The target is a DUF2158 domain-containing protein from Noviherbaspirillum, possibly just one domain of it: MASVITHHSVRIVTLEPGDTVATQGLPGDIILEDIGRGWITHFIDEDGTVESYEDPFDTYNKALGSAKAAAEYQASGE

The starting binder is a 117-residue nanobody: QVQLQESGGGLVQPGGSLRLSCAASGFTDSIFLYRWYRQAPGEEREFVAFIIIDRGYANYADSVKGRFTISRDNGKNTLYLQMNSLKPEDTAVYFCVATDDDGDDSWGQGTQVTVSS

Folding the sequences together gives this model.
Amino acid sequence: MASVITHHSVRIVTLEPGDTVATQGLPGDIILEDIGRGWITHFIDEDGTVESYEDPFDTYNKALGSAKAAAEYQASGE
Amino acid sequence: QVQLQESGGGLVQPGGSLRLSCAASGFTDSIFLYRWYRQAPGEEREFVAFIIIDRGYANYADSVKGRFTISRDNGKNTLYLQMNSLKPEDTAVYFCVATDDDGDDSWGQGTQVTVSS
């Protein structure tokens, strides 16, 4: 079951094994996925399109910190 | 522990430019993310820009996009904010923030920017 925090009114969703972006993501979400060699960040825009950073972060803390910064950036555009 | 010291603030006319600096010291090797925030009197702190160091990704608040540029000196632990086409609404105390790989944030004490004719 994916865990969710809210930062600046943006959901940051951490996937568990068996979860997918498609099953857990909502428009506007930032999704963190462990791909074995690191943590990939996915961004779901308002129309449901998914964009991702190409390079994984090597730790969850870096992925989460970068997701929080991205949430702050997204909130500044609202 | 990381210590941050901002500088470069001052009084400038509308349309002018300033370059803010943020010098990082202490345990700086683990910093992976820098941000700039600002706070006007009576307002909450407002996001300005961030940069992810090893990827070079940077983004900006809509209110400053196209006018401000965040950067860093790769040979030094110094973060910059180049501020062009300044407006009275940019008047604020500007803070730099560094985030390390444990997720800990360190804040500077701020530098005052005043845009007034």
């Amino acid at each position: 079951m994916a865990s969710v925090i809210t930062h600046h009114s943006v959901r940051i969703v951490t996937l568990e094994p068996g979860d997918t972006v498609a099953t857990q993501g909502l428009p506007g979400d930032i999704i963190l996925e462990d791909i074995g060699r690191g943590w990939i960040t996915h961004f779901i825009d308002e129309d449901g399109t998914v964009e991702s950073y190409e390079d994984p972060f090597d730790t969850y803390n870096k992925a989460l910190g970068s997701a929080k910064a991205a949430a702050e950036y997204q909130a500044s555009g609202e | 522990q990381v210590q941050l010291q901002e500088s470069g603030g001052g009084l400038v006319q509308p349309g002018g430019s300033l370059r803010l600096s943020c010098a990082a010291s202490g345990f700086t090797d683990s910093i992976f993310l820098y941000r700039w925030y600002r706070q006007a009197p009576g307002e909450e702190r407002e996001f300005v820009a961030f940069i992810i160091i090893d990827r070079g990704y940077a983004n900006y608040a809509d209110s400053v996009k196209g006018r401000f540029t965040i950067s860093r000196d790769n040979g030094k632990n110094t973060l910059y904010l180049q501020m062009n086409s300044l407006k009275p609404e940019d008047t604020a105390v500007y803070f730099c923030v560094a985030t390390d790989d444990d997720g800990d944030d360190s804040w500077g004490q701020g530098t005052q920017v005043t845009v007034s004719s």

Residues are numbered sequentially along each chain, not by an antibody scheme. The site combines a helical stretch of the target, including K62, G65, A69, A70, E72 and Y73, with a loop carrying Y53, D55, P56 and F57. The nanobody meets the helical stretch with its framework and all three binding loops (CDRs), and reaches the target's loop with CDR2.

All structures and changes in binding here are predicted, not measured. Every mutation is in the binder, and each trial is compared with the parent, the best design so far.

Trial 1. What do F32I and Y57M do to affinity for the target?

Result: They lower predicted affinity sharply. In the parent, F32 in CDR1 lies against the target's K62 and G65, while Y57 in CDR2 rests on the target's Y53. The variant has no reliable docked position. Glycine leaves a bare patch of helix that a flat ring may cover better than a branched isoleucine, though either mutation could be responsible.

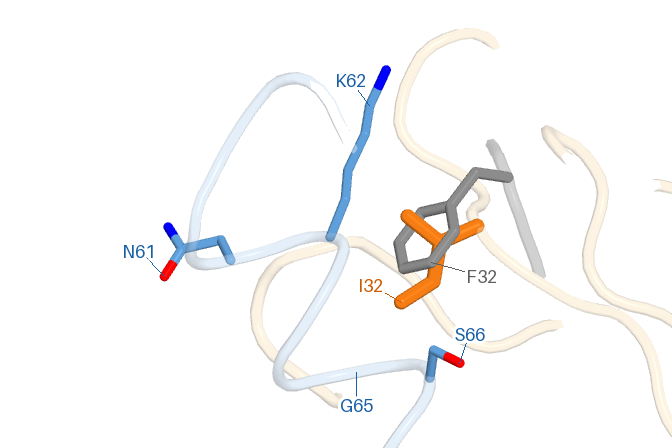
F32I near the target's K62 and G65, with the old side chain gray, the new one orange and target residues blue. These views use one predicted model apiece and draw its polar contacts as dashes; only those that persist from model to model count as bonds in the text.

Trial 2. What happens to binding with I53L and Y57L?

Result: It likely goes down. The binder's I53, in CDR2, has no lasting contact to lose, and leucine at 57 replaces the ring that meets the target's Y53. The new complex is too uncertain to show why this pair falls short.

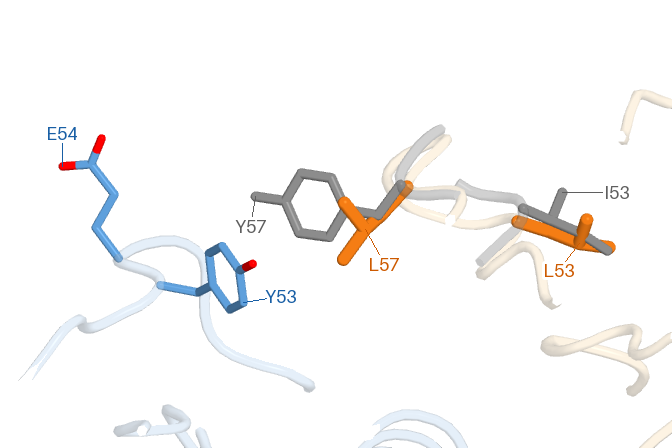
Y57L and I53L beside the target's Y53 and E54.

Trial 3. Are F32Q and I52K together an improvement or a regression?

Result: A large predicted regression, with no trustworthy binding pose. I52, in CDR2, normally nestles against the target's Y53 and F57. Putting a charge beside those rings is plausibly costly, as is swapping the ring at 32 for a polar amide.

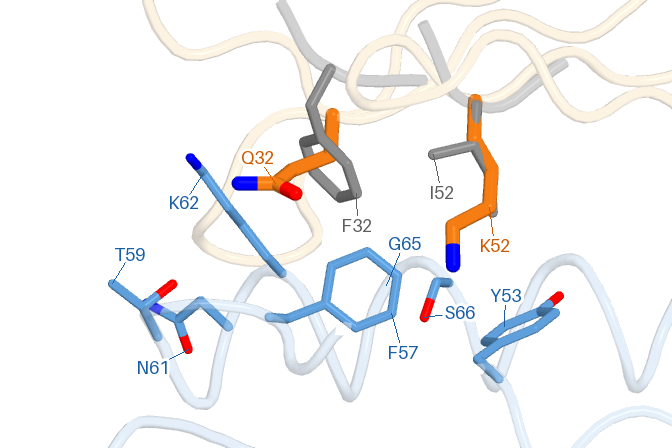
I52K and F32Q overlaid on the parent's pose, near the target's Y53, F57, K62 and G65.

Trial 4. Do F32N, R55M, Y57R and N59G strengthen the binder's hold?

Result: No, modelled binding gets much weaker. The parent's R55, in CDR2, hydrogen bonds to the backbone of the target's D55 and P56 and leans on its D55 and F57. The binder's N59 touches the target's Y73. With four contacting residues replaced and no clear pose left, the blame cannot be divided.

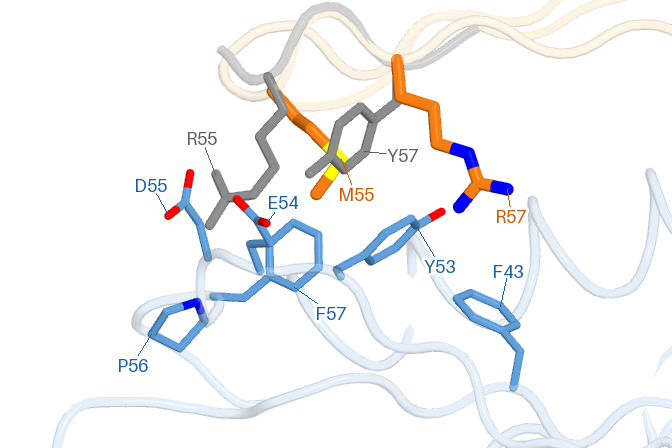
R55M and Y57R overlaid on the parent's pose, by the target's Y53, D55, P56 and F57.

Trial 5. Would F32V and R55K leave binding unaffected?

Result: No, predicted binding drops steeply. Lysine keeps arginine's charge but lacks its broad, flat tip, and valine offers the target's K62 and G65 much less surface than phenylalanine. Either may matter, and the variant cannot be placed firmly enough to tell.

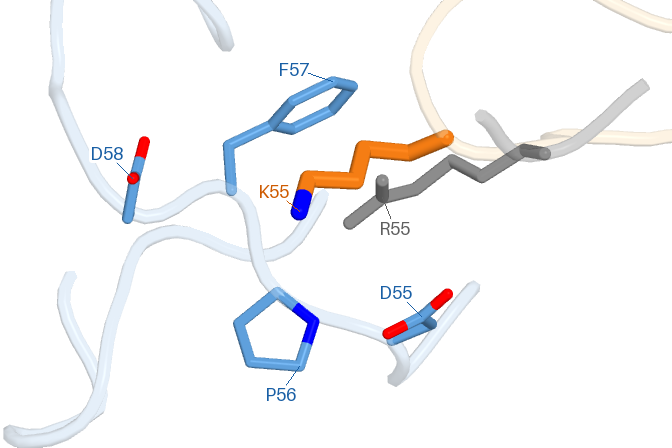
R55K beside the target's D55, P56, F57 and D58.

Trial 6. What do F32W and G103R do to affinity?

Result: They greatly lower computed affinity, and the docking becomes unreliable. Tryptophan keeps a ring at 32 but may be too bulky against the target's helix. G103 makes no stable contact, yet replacing a flexible glycine could also reshape CDR3.

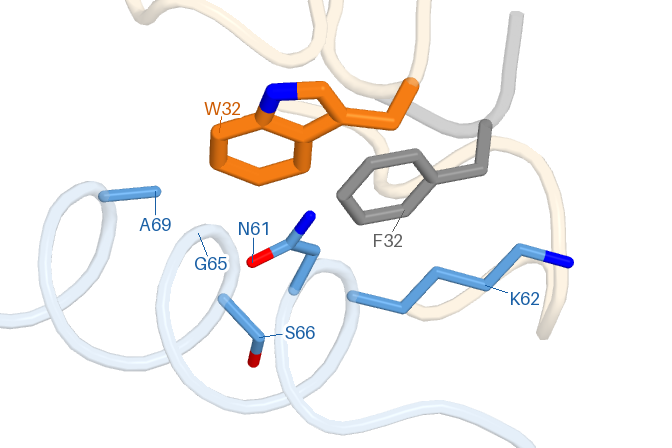
F32W near the target's K62, G65 and A69.

Trial 7. What happens to binding with F32Y and Y57L?

Result: It likely goes down a long way, again without a dependable pose. Y57L also appears in trial 2, where the loss is smaller. That casts suspicion on F32Y, whose added hydroxyl may fit poorly by the target's K62 and G65, although the comparison does not isolate it.

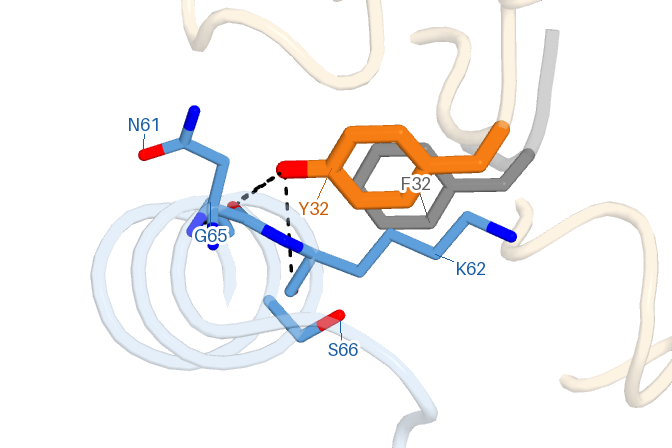
F32Y near the target's N61, K62, G65 and S66.

Trial 8. Is the variant with D100T and D102Y an improvement or a regression?

Result: A predicted improvement. The contacts do not explain it: in CDR3, position 100 has no regular partner before or after, and Y102 only grazes the target's N61, as D102 does. Removing two negative charges might ease repulsion within this acidic loop or with the acidic target. Both mutations pass into the new parent.

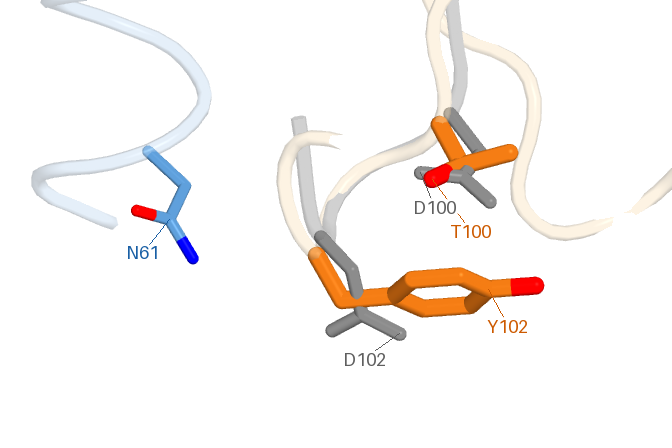
D102Y and D100T with the target's N61.

Trial 9. Do F50Y and N59E strengthen the binder's hold?

Result: Yes, they strengthen modelled binding. In CDR2, the parent's F50 rests on the target's A69 and Y73, and Y50 covers A70 as well. E59 keeps asparagine's contact with the target's Y73 and adds a hydrogen bond to it. A ring suits the flat patch formed by two alanines, and a carboxylate suits a tyrosine hydroxyl, so either could help. Both are carried forward.

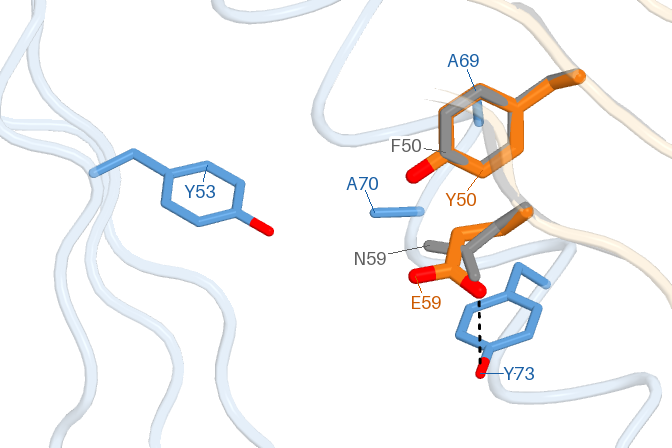
F50Y and N59E against the target's A69, A70 and Y73.

Trial 10. Would R35K, Y50W, E59F and D101N leave binding unaffected?

Result: No, predicted binding falls heavily. In the parent, R35 in CDR1 forms a salt bridge with the target's E72. D101 in CDR3 lies against the target's K62 and hydrogen bonds to N61 through its backbone. The variant alters both, enlarges the ring at 50 and removes the carboxylate at 59. No convincing pose emerges to single out a cause.

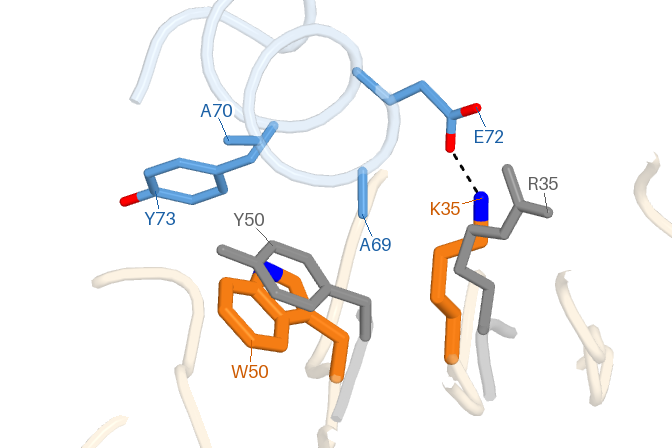
Y50W and R35K near the target's A69, A70, E72 and Y73.

Trial 11. What do F32M, R35M, R55T and Y102N do to affinity?

Result: They lower expected affinity substantially, leaving the complex ill defined. Methionine at 35 cannot form the salt bridge with the target's E72, and position 32 loses its ring. Threonine at 55 shortens the reach toward the target's loop, while Y102 has only a glancing contact to give up. Several losses may be adding together.

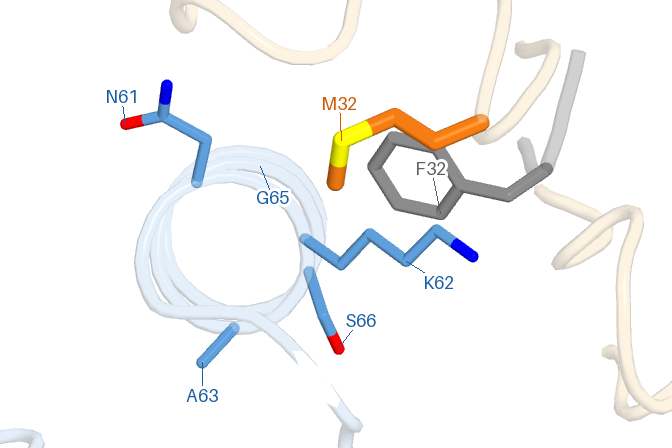
F32M near the target's K62, G65 and S66.

Trial 12. What happens to binding with F32L and R35G?

Result: It likely drops a great deal, and the pose is uncertain. Leucine stays hydrophobic but cannot lie flat over the target's G65 as a ring can. Glycine at 35 removes the whole side chain that pairs with the target's E72, perhaps leaving that charge uncompensated.

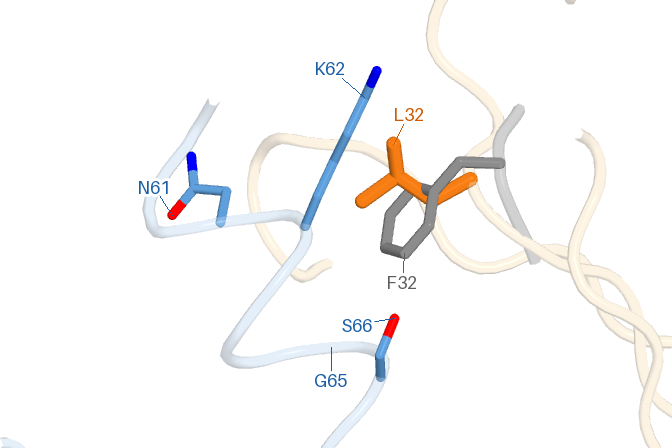
F32L overlaid on the parent's pose, near the target's K62 and G65.

Trial 13. Are Y57M and D101Y together an improvement or a regression?

Result: A large computed regression, with no settled pose. Methionine changes the surface offered to the target's Y53, and tyrosine replaces a small acid beside the target's positive K62. D101's hydrogen bond uses its backbone, so any cost there more likely comes from charge, bulk or loop shape.

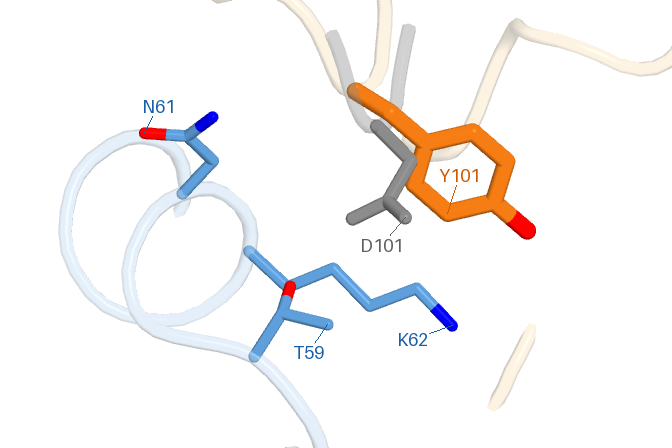
D101Y near the target's T59, N61 and K62.

Trial 14. Do Y102H and G103F strengthen the binder's hold?

Result: No, predicted binding gets weaker. H102 loses tyrosine's faint contact with the target's N61. F103 sits against the target's N61 and L64, where glycine only brushes N61. The added contact does not translate into a gain, possibly because CDR3 benefits from glycine's flexibility.

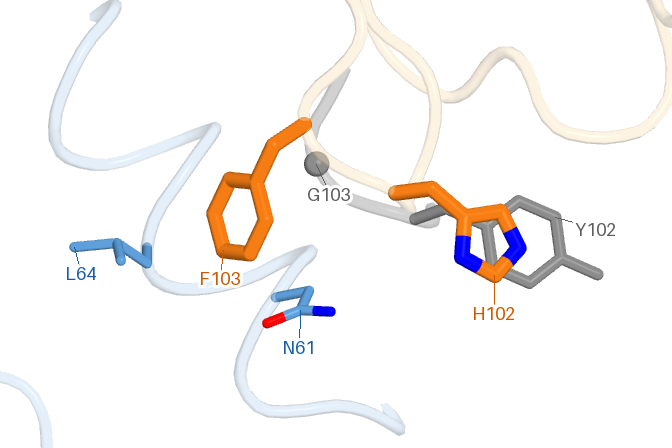
G103F and Y102H by the target's N61 and L64.

Trial 15. Would Y50A and E59Q leave binding unaffected?

Result: No, modelled binding drops sharply, and the binder has no assured position. Alanine removes the ring spanning the target's A69, A70 and Y73, probably leaving a gap. Glutamine keeps glutamate's size and can still hydrogen bond, so Y50A is the likelier, though unproven, cause.

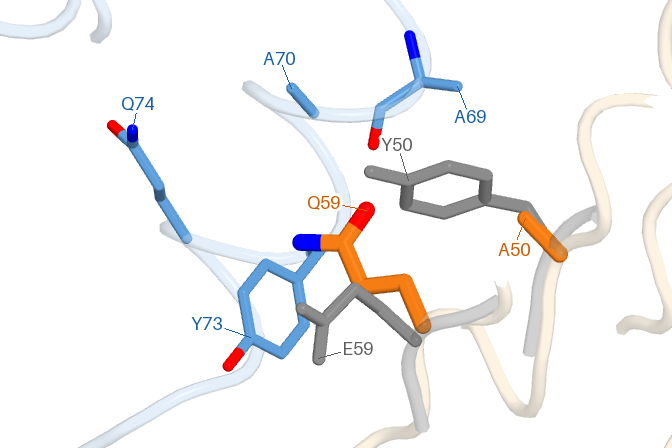
E59Q and Y50A overlaid on the parent's pose, near the target's A69, A70 and Y73.

Trial 16. What do E59D and D101Q do to affinity?

Result: They lower predicted affinity by a wide margin. The shorter acid at 59 may meet the target's Y73 poorly, and glutamine at 101 removes the negative charge beside the target's K62. The pose is too doubtful to confirm either idea.

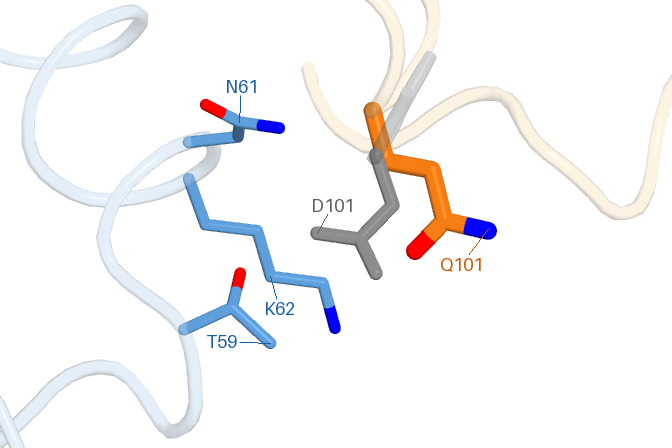
D101Q near the target's T59, N61 and K62.

Trial 17. What happens to binding with I53L, R55F, Y57L and E59N?

Result: It likely goes up, and all four mutations are kept. F55 gives up arginine's hydrogen bonds but lies against the target's Y53, D55 and F57. L57 still meets the target's Y53, while L53 has no steady partner. N59 restores the starting residue, touching the target's Y73 without the hydrogen bond. Nearby, the binder's I52 gains contact with the target's Y53 and S66, and its D54 comes close to the target's like-charged D58.

I53L and Y57L lose ground in trial 2, so context matters. F55 may complete a hydrophobic cluster around the target's two rings, but the parent has also changed since then, and no variant tests R55F alone.

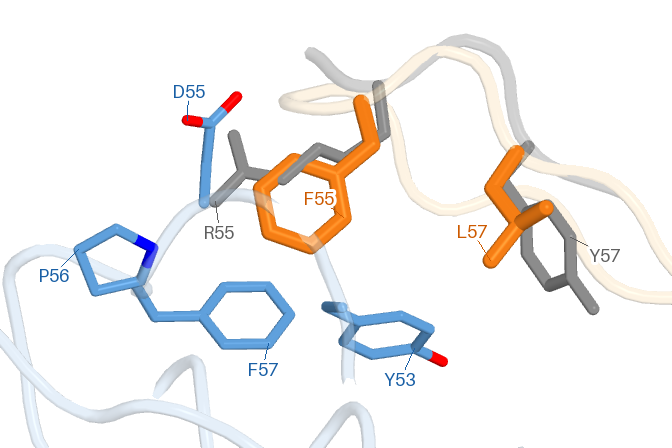
R55F and Y57L against the target's Y53, D55, P56 and F57.

The best design overall comes from trial 17: QVQLQESGGGLVQPGGSLRLSCAASGFTDSIFLYRWYRQAPGEEREFVAYIILDFGLANYADSVKGRFTISRDNGKNTLYLQMNSLKPEDTAVYFCVATTDYGDDSWGQGTQVTVSS

It differs from the start by F50Y, I53L, R55F, Y57L, D100T and D102Y. It is predicted to bind far better, and its modelled interface is a confident one.

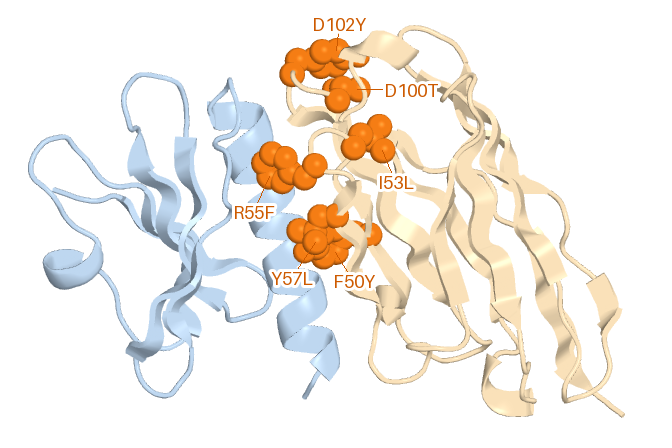
The final complex, with the target pale blue, the binder pale orange and side chains that differ from the start as orange spheres.

So what does this target want? Along its helical stretch, the predictions favor flat rings on the binder: F32 over the target's K62 and G65, tyrosine or phenylalanine at 50 over A69, A70 and Y73, and framework F47 against E72, Y73 and S76. The binder's L33 adds contact with the target's A69. Charged residues find partners too: the binder's R35 and Y37 hold the target's E72, while its D101 and D54 sit by the target's K62, D54 forming a salt bridge.

At the target's Y53 and F57, the predictions favor hydrophobic packing from the binder's I52, F55 and L57. Asparagine or glutamate at 59 can meet the target's Y73, and CDR3 does better with T100 and Y102 than with two aspartates.

The predictions argue against replacing the binder's F32, R35 or D101, putting alanine or tryptophan at 50, lysine at 52, or bulk at 103. Every variant that does so fares worse, but each carries other mutations too, so these warnings rest on combinations and not on single changes.